A phenylalanine on a β-strand was the landmark of this site on 3-aminobutyryl-CoA ammonia lyase, where a nanobody was modelled against the strand, a neighbouring helix and nearby loops. All structures and binding outcomes here were computed rather than measured, and they may be mistaken.

Target sequence: MKAVIRLRMSMHDAHYGGNLVDGARMLNLFGDVATELLIRHDGDEGLFRAYDSVEFLAPVYAGDYIEAVGEIVEVGNTSRKMKFEARKVIQSRPDINDSAAEVIDEPIVVCRASGTCVVPKDKQRNKR

Starting nanobody, numbered sequentially along the chain: QLQLVESGGGLVQAGGSLRLSCTASGSAIIMGWFRQGPGKEREFVASIIVSSGKTYYVDSVKGRFTISRDNAKNTLYLQMNSLKSEDTAVYYCAAITREGGRFDQHWGKGTRVTVSS

Predicted structure:
Amino acid sequence: MKAVIRLRMSMHDAHYGGNLVDGARMLNLFGDVATELLIRHDGDEGLFRAYDSVEFLAPVYAGDYIEAVGEIVEVGNTSRKMKFEARKVIQSRPDINDSAAEVIDEPIVVCRASGTCVVPKDKQRNKR
Amino acid sequence: QLQLVESGGGLVQAGGSLRLSCTASGSAIIMGWFRQGPGKEREFVASIIVSSGKTYYVDSVKGRFTISRDNAKNTLYLQMNSLKSEDTAVYYCAAITREGGRFDQHWGKGTRVTVSS
């Protein structure tokens, strides 16, 4: 089971270095993806406990379209280990002109992460 | 607000070494270094997950740069060895904090590293 959020980065997402988007924005997207996975799996929003790994692989700019994908990879009694990947699927092209953009045929991975969420047993509602 | 104060930048000859420091005024979950070379965009260099000590590096610095942290001093380090002219950049300390249910990123003002041939 995968969950996906796709959005366009805005100038509100870019605070420093011109239109560069902070890496924390990707972590917040992954948090939202994780919450959806927990709702679908357990019927509860749960708690994002910690990131186990985070790799920032390429820059993200305002105007880029990001697709954040997540998946539960291990299910414990209360723990849910997840992996995440954020991909740039459309990029702005200010080198061409101030409104140019392009669809990327092979999406560029901008961030990879893994993390652990928890749902207490008394809050798990979608058991099989 | 988290404050990040970098130091240790300077002029160094190619093949030389330099150690950058960044002191944080509060707690972070991830700290790291970015750099921006002349006419280039800011790029990731290295990061460390504070709780686990796990580190990550961009390929171009692996084996040459070491990120580390002194938890007692709340200070991040970047040991740069075997420096090359392409390492010339302004180096920025970055930290990610957890603010309730959200993550925020904070930047230092940067410290300049110039590698001469």

That phenylalanine, target Phe56, lay against binder Phe44 and Ile96. Binder Ile30, Ile49 and Tyr56 lined the target strand from Asp52 to Glu55, while the binder's CDR3 loop covered target Asp22 and the helix after it. Each variant was built on the best design so far, called the template, and compared with it.

The first variant combined p.Arg98Tyr, p.Arg102Tyr and p.Asp104Phe, and predicted binding was far weaker. In the template, binder Arg98 hydrogen-bonded to the backbone of target Phe48, and binder Arg102 rested on target Asn28, near the like charge of Arg25. The variant could not be placed reliably, so any crowding by the three new rings remained conjecture.

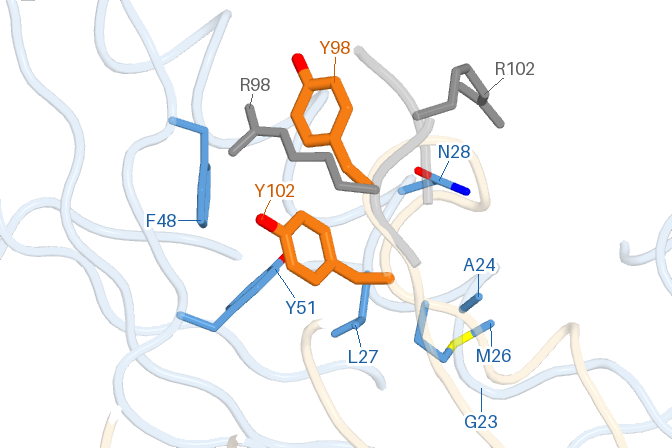
Substitutions p.Arg102Tyr and p.Arg98Tyr are overlaid on the template's pose, with old side chains gray, new ones orange, and target residues, including Asn28 and Phe48, blue. Throughout, dashed lines are the polar contacts of just the one model drawn; the description keeps to bonds found in a majority of the models.

The pair p.Arg98Ser and p.Arg102Met was expected to reduce affinity. Binder Ser98 made no lasting contact, probably being too short to reach target Phe48, and binder Met102 only grazed target Asn28. Elsewhere, binder Glu41 lost its hydrogen bond to target Tyr61. Any relief of charge repulsion apparently did not repay these losses.

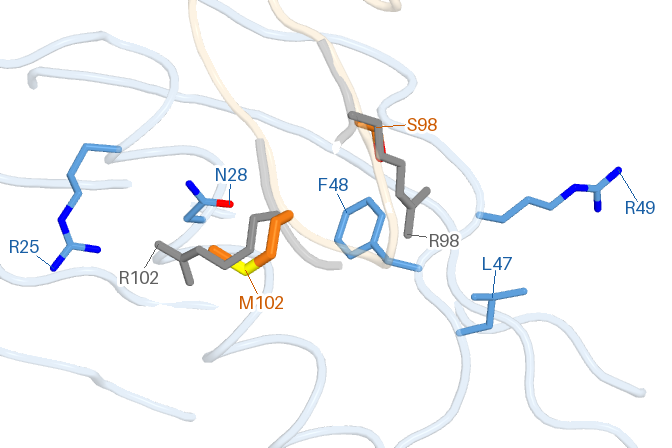
Substitutions p.Arg102Met and p.Arg98Ser are shown with target Arg25, Asn28 and Phe48.

With p.Tyr56His and p.Phe103Tyr, predicted binding was stronger, and both entered the template. Binder His56 lay against target Glu55, as tyrosine had. Binder Tyr103 kept the packing with target Leu27, Asn28 and Tyr51, and the backbone hydrogen bond to Asn28. These unchanged contacts did not explain the gain.

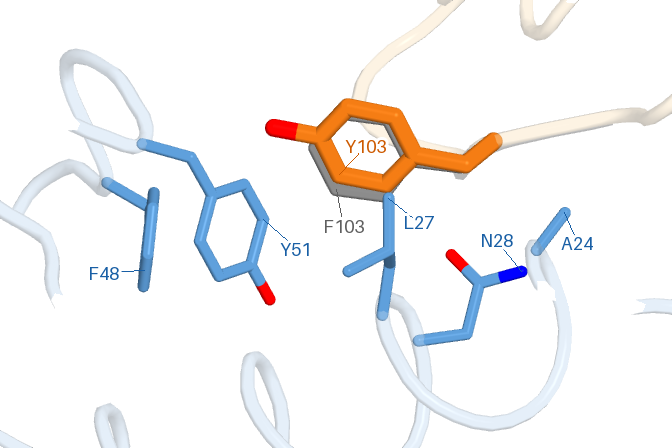
Substitution p.Phe103Tyr appears among target Leu27, Asn28 and Tyr51.

Next came p.His56Tyr with p.Arg98Phe, which was expected to reduce affinity sharply. No dependable model of the complex emerged. In the template, binder Arg98 hydrogen-bonded to the backbone of target Phe48 and Arg49. A phenyl ring has no donor for such bonds, a plausible cause, although the reversion at binder position 56 may have contributed.

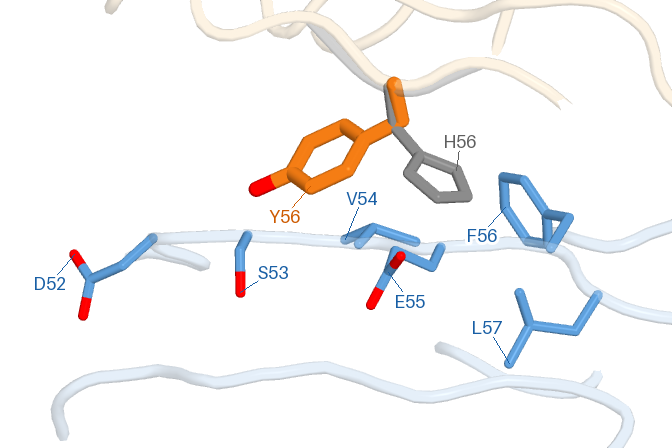
Substitution p.His56Tyr is drawn beside the target stretch from Asp52 to Leu57.

Predicted binding was much weaker after p.His56Lys and p.Ile96Val, and the variant's position on the target was uncertain. Binder Ile96 had touched target Ala24, Leu27 and Phe56, a hydrophobic patch that valine, one carbon smaller, might fill less well. Lysine could in principle pair with target Glu55, but no such benefit was evident.

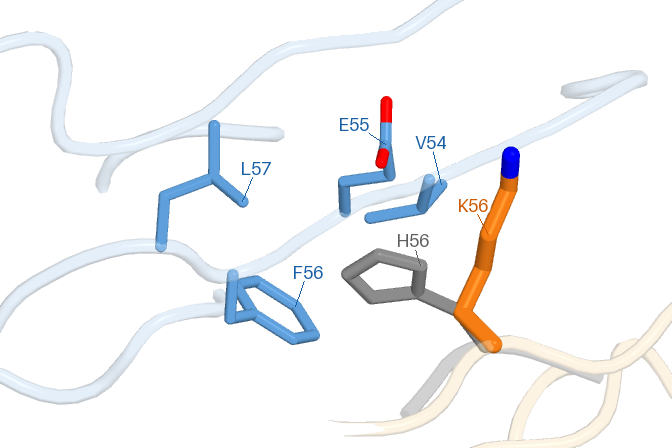
Substitution p.His56Lys is shown near target Glu55, Phe56 and Leu57.

A variant carrying p.His56Tyr, p.Asp104Lys and p.Gln105Met had weaker predicted binding. Binder Gln105 had hydrogen-bonded to the backbone of target Gly23 and Ala24, at the start of the helix, where backbone amides typically need partners. Methionine still touched target Asp22 but lost those bonds, a likely cost. Hydrogen bonds from binder Trp107 to target Asp22 and from binder Arg98 to target Arg49 also disappeared, although binder Tyr56 added contact with target Ser53.

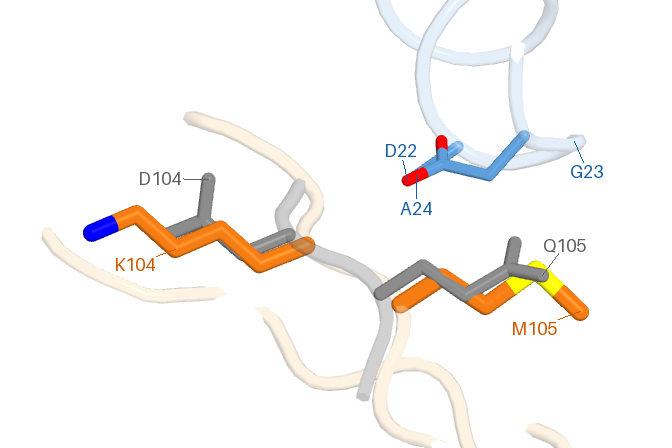
Substitutions p.Gln105Met and p.Asp104Lys appear with target Asp22, Gly23 and Ala24.

Together, p.Tyr103Phe and p.Gln105Met were expected to reduce affinity greatly. Binder Phe103 kept the same partners as tyrosine, while binder Met105 leaned on target Asp22 and Gly23 without hydrogen bonding. The missing glutamine amide was the more visible explanation, but the contacts did not account for the size of the drop.

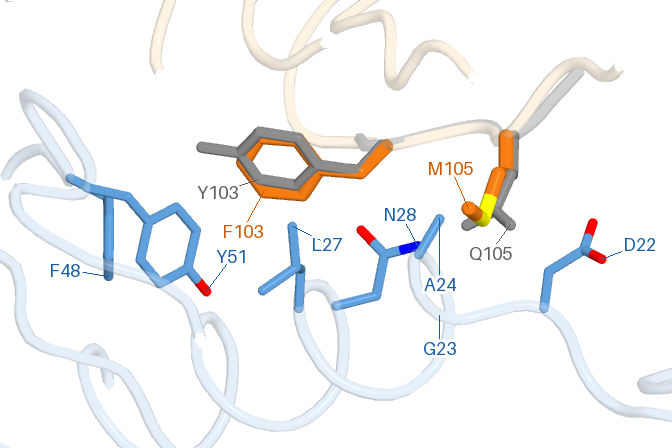
Substitutions p.Tyr103Phe and p.Gln105Met are drawn with target Asp22, Gly23, Leu27 and Tyr51.

The combination of p.Ile49Val, p.Arg102Gly and p.Gln105Met weakened predicted binding. Binder Val49 still reached target Ser53, but binder Gly102, lacking a side chain, gave up most of the contact with target Asn28. Methionine again failed to bond to the helix backbone, suggesting that packing there was a poor replacement for polar contact.

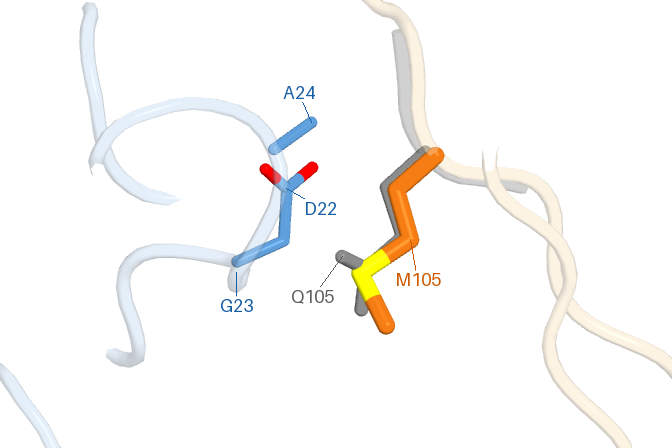
Substitution p.Gln105Met is shown against target Asp22, Gly23 and Ala24.

For p.Ile49Ser with p.Gln105Tyr, predicted binding was far weaker, and no trustworthy arrangement of the two proteins was found. Serine offered less surface for packing against target Ser53, and a rigid tyrosine ring may not have fitted where the binder's glutamine met the helix.

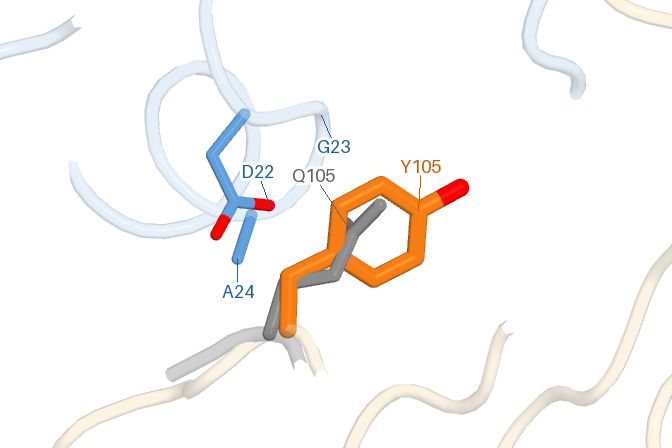
Substitution p.Gln105Tyr appears beside target Asp22, Gly23 and Ala24.

The substitutions p.Ile49Leu and p.Asp104Lys were expected to enhance affinity, and both were carried forward. Binder Leu49 touched target Asp52 as well as Ser53, perhaps because leucine branches farther from the backbone than isoleucine. Binder Lys104, like the aspartate before it, only brushed target Ala24. The extra packing offered one explanation, though a longer-range effect of the charge reversal could not be excluded.

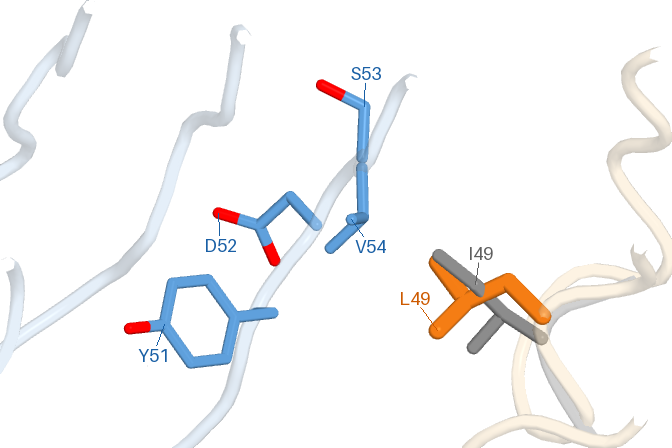
Substitution p.Ile49Leu is drawn along target Tyr51, Asp52, Ser53 and Val54.

Introducing p.His56Leu, p.Ile96Lys and p.Tyr103Trp made predicted binding much weaker and left the binding mode unresolved. Leucine could not reproduce the template's hydrogen bond from binder His56 to the backbone of target Phe56. Lysine would bring a charge to the target's hydrophobic patch, and tryptophan would add bulk beside target Leu27 and Tyr51. Any of these could have been responsible.

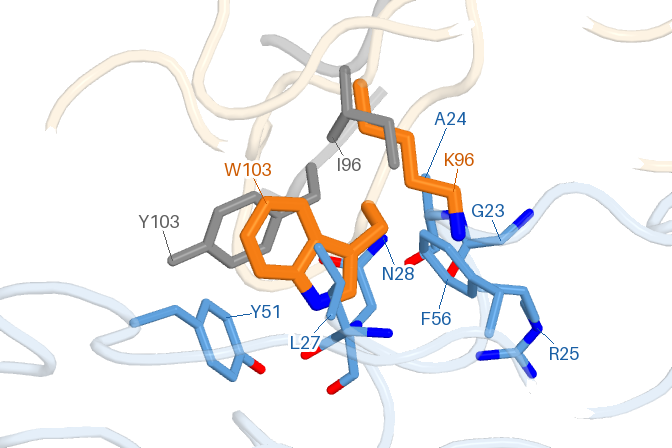
Substitutions p.Tyr103Trp and p.Ile96Lys are overlaid on the template's pose near target Ala24, Leu27, Tyr51 and Phe56.

A large reduction in affinity was expected from p.Ile30Tyr and p.Arg98Pro. Binder Ile30 had nestled against target Val54 and Phe56, where tyrosine may have been too big. Proline removed the arginine that bonded to target Phe48 and Arg49, and it could also have distorted the loop. Without a reliable model, both ideas stayed tentative.

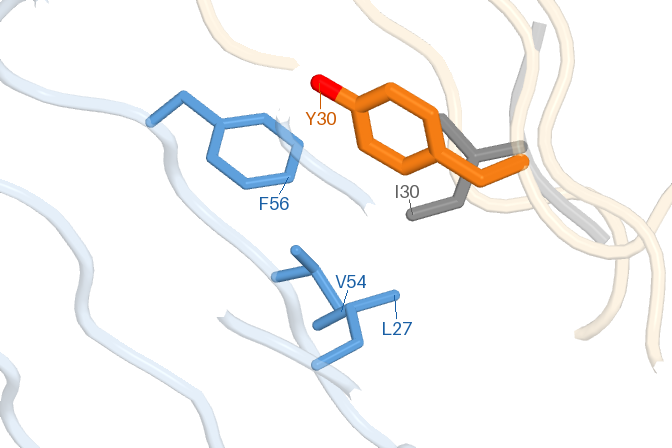
Substitution p.Ile30Tyr is shown with target Leu27, Val54 and Phe56.

The variant with p.Lys54Tyr, p.His56Tyr and p.Tyr103Leu had stronger predicted binding and became the template. Binder Tyr54 exchanged lysine's bond to the backbone of target Asp52 for packing against Ser53 and Glu55, plus a hydrogen bond to Glu55. Binder Tyr56 lost histidine's backbone bond but spread across target Glu55, Phe56 and Leu57. The smaller binder Leu103 kept target Leu27 and Asn28, including the backbone hydrogen bond, while releasing Ala24 and Tyr51.

Neighbouring contacts shifted too. Binder Leu49 picked up target Tyr51, and binder Ser47 met target Phe56, whereas binder Ile96 left target Leu27 and binder Arg98 lost its bond to target Phe48. Broader coverage of the strand plausibly outweighed the losses. Since p.His56Tyr had also appeared in two rejected variants, its value may have depended on the accompanying substitutions.

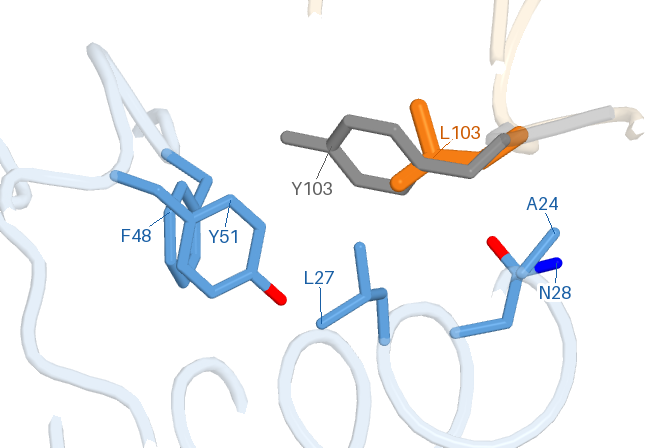
Substitution p.Tyr103Leu appears among target Ala24, Leu27, Asn28 and Tyr51.

Pairing p.Leu103Gln with p.Gln105Tyr was expected to reduce affinity severely, and the complex could not be modelled with confidence. The chemistry seemed mismatched at both places: a polar amide replaced the leucine beside target Leu27, while a bulky ring replaced the amide that bonded to target Gly23 and Ala24.

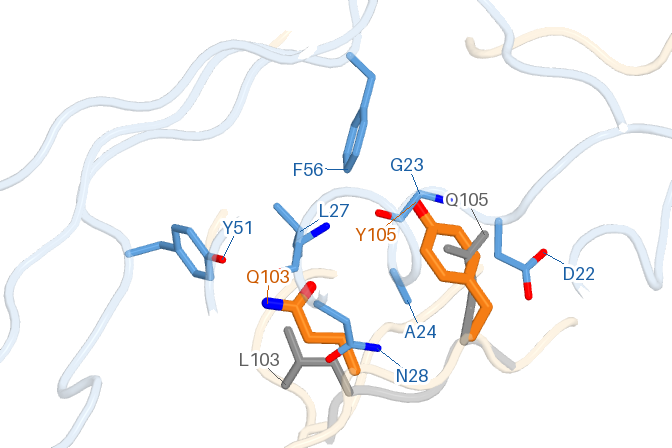
Substitutions p.Leu103Gln and p.Gln105Tyr are overlaid on the template's pose beside target Gly23, Ala24, Leu27 and Asn28.

After p.Tyr54His, p.Tyr56Met and p.Arg98Ser, predicted binding was far weaker. Binder His54 only skimmed target Val54 and Glu55, without tyrosine's hydrogen bond, and binder Met56 made just glancing contact with target Phe56 and Leu57. Binder Ser47 also lost its packing. Because binder Arg98 had little contact left to lose, the loosened hold on the strand was the likelier cause.

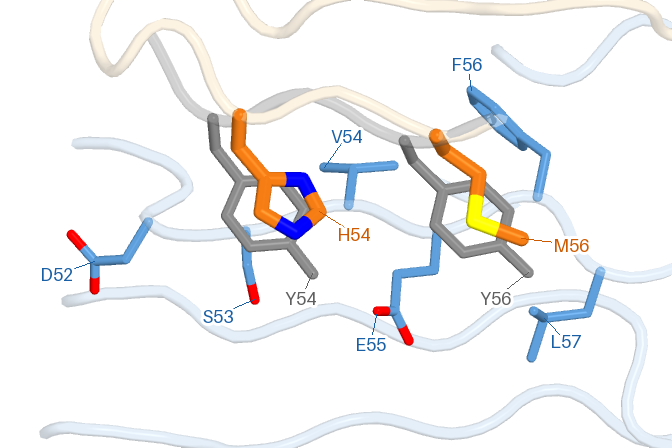
Substitutions p.Tyr56Met and p.Tyr54His are drawn along the target stretch from Asp52 to Leu57.

The best design overall was the thirteenth variant, with far stronger predicted binding than the starting nanobody and a confidently modelled interface. It carried p.Ile49Leu, p.Lys54Tyr, p.Phe103Leu and p.Asp104Lys, while binder position 56 had returned to tyrosine.

Final sequence: QLQLVESGGGLVQAGGSLRLSCTASGSAIIMGWFRQGPGKEREFVASILVSSGYTYYVDSVKGRFTISRDNAKNTLYLQMNSLKSEDTAVYYCAAITREGGRLKQHWGKGTRVTVSS

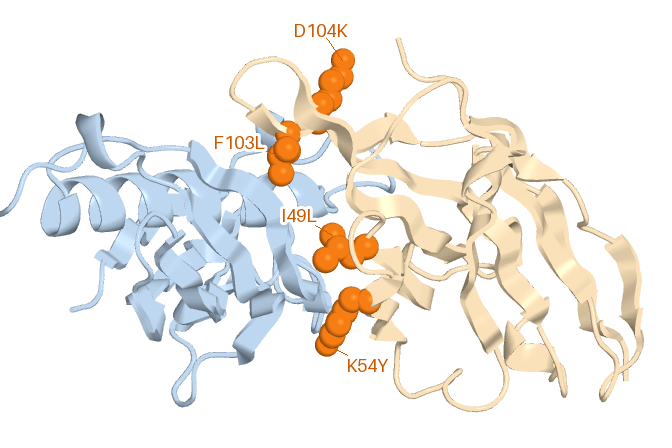
The whole final complex is shown with the target pale blue, the binder pale orange, and side chains that differ from the start as orange spheres.

Because substitutions always came in groups, the preference at each position was an inference. Along the target strand, the predictions favored broad packing: binder Leu49 against target Tyr51 to Ser53, and tyrosines at binder positions 54 and 56 around target Glu55. At the helix, they favored a glutamine amide at binder position 105 to bond with the backbone, isoleucine at 96, and leucine or a single aromatic ring at 103. Binder Ile30 and Phe44 supplied further hydrophobic contact, while binder Glu41 and Trp107 hydrogen-bonded to target Tyr61 and Asp22, respectively. Every variant that replaced binder Arg98, Arg102 or Gln105 had weaker predicted binding. The predictions also argued against shrinking the binder's paired tyrosines, enlarging its position 30, or putting charged or strongly polar side chains at its positions 96 and 103.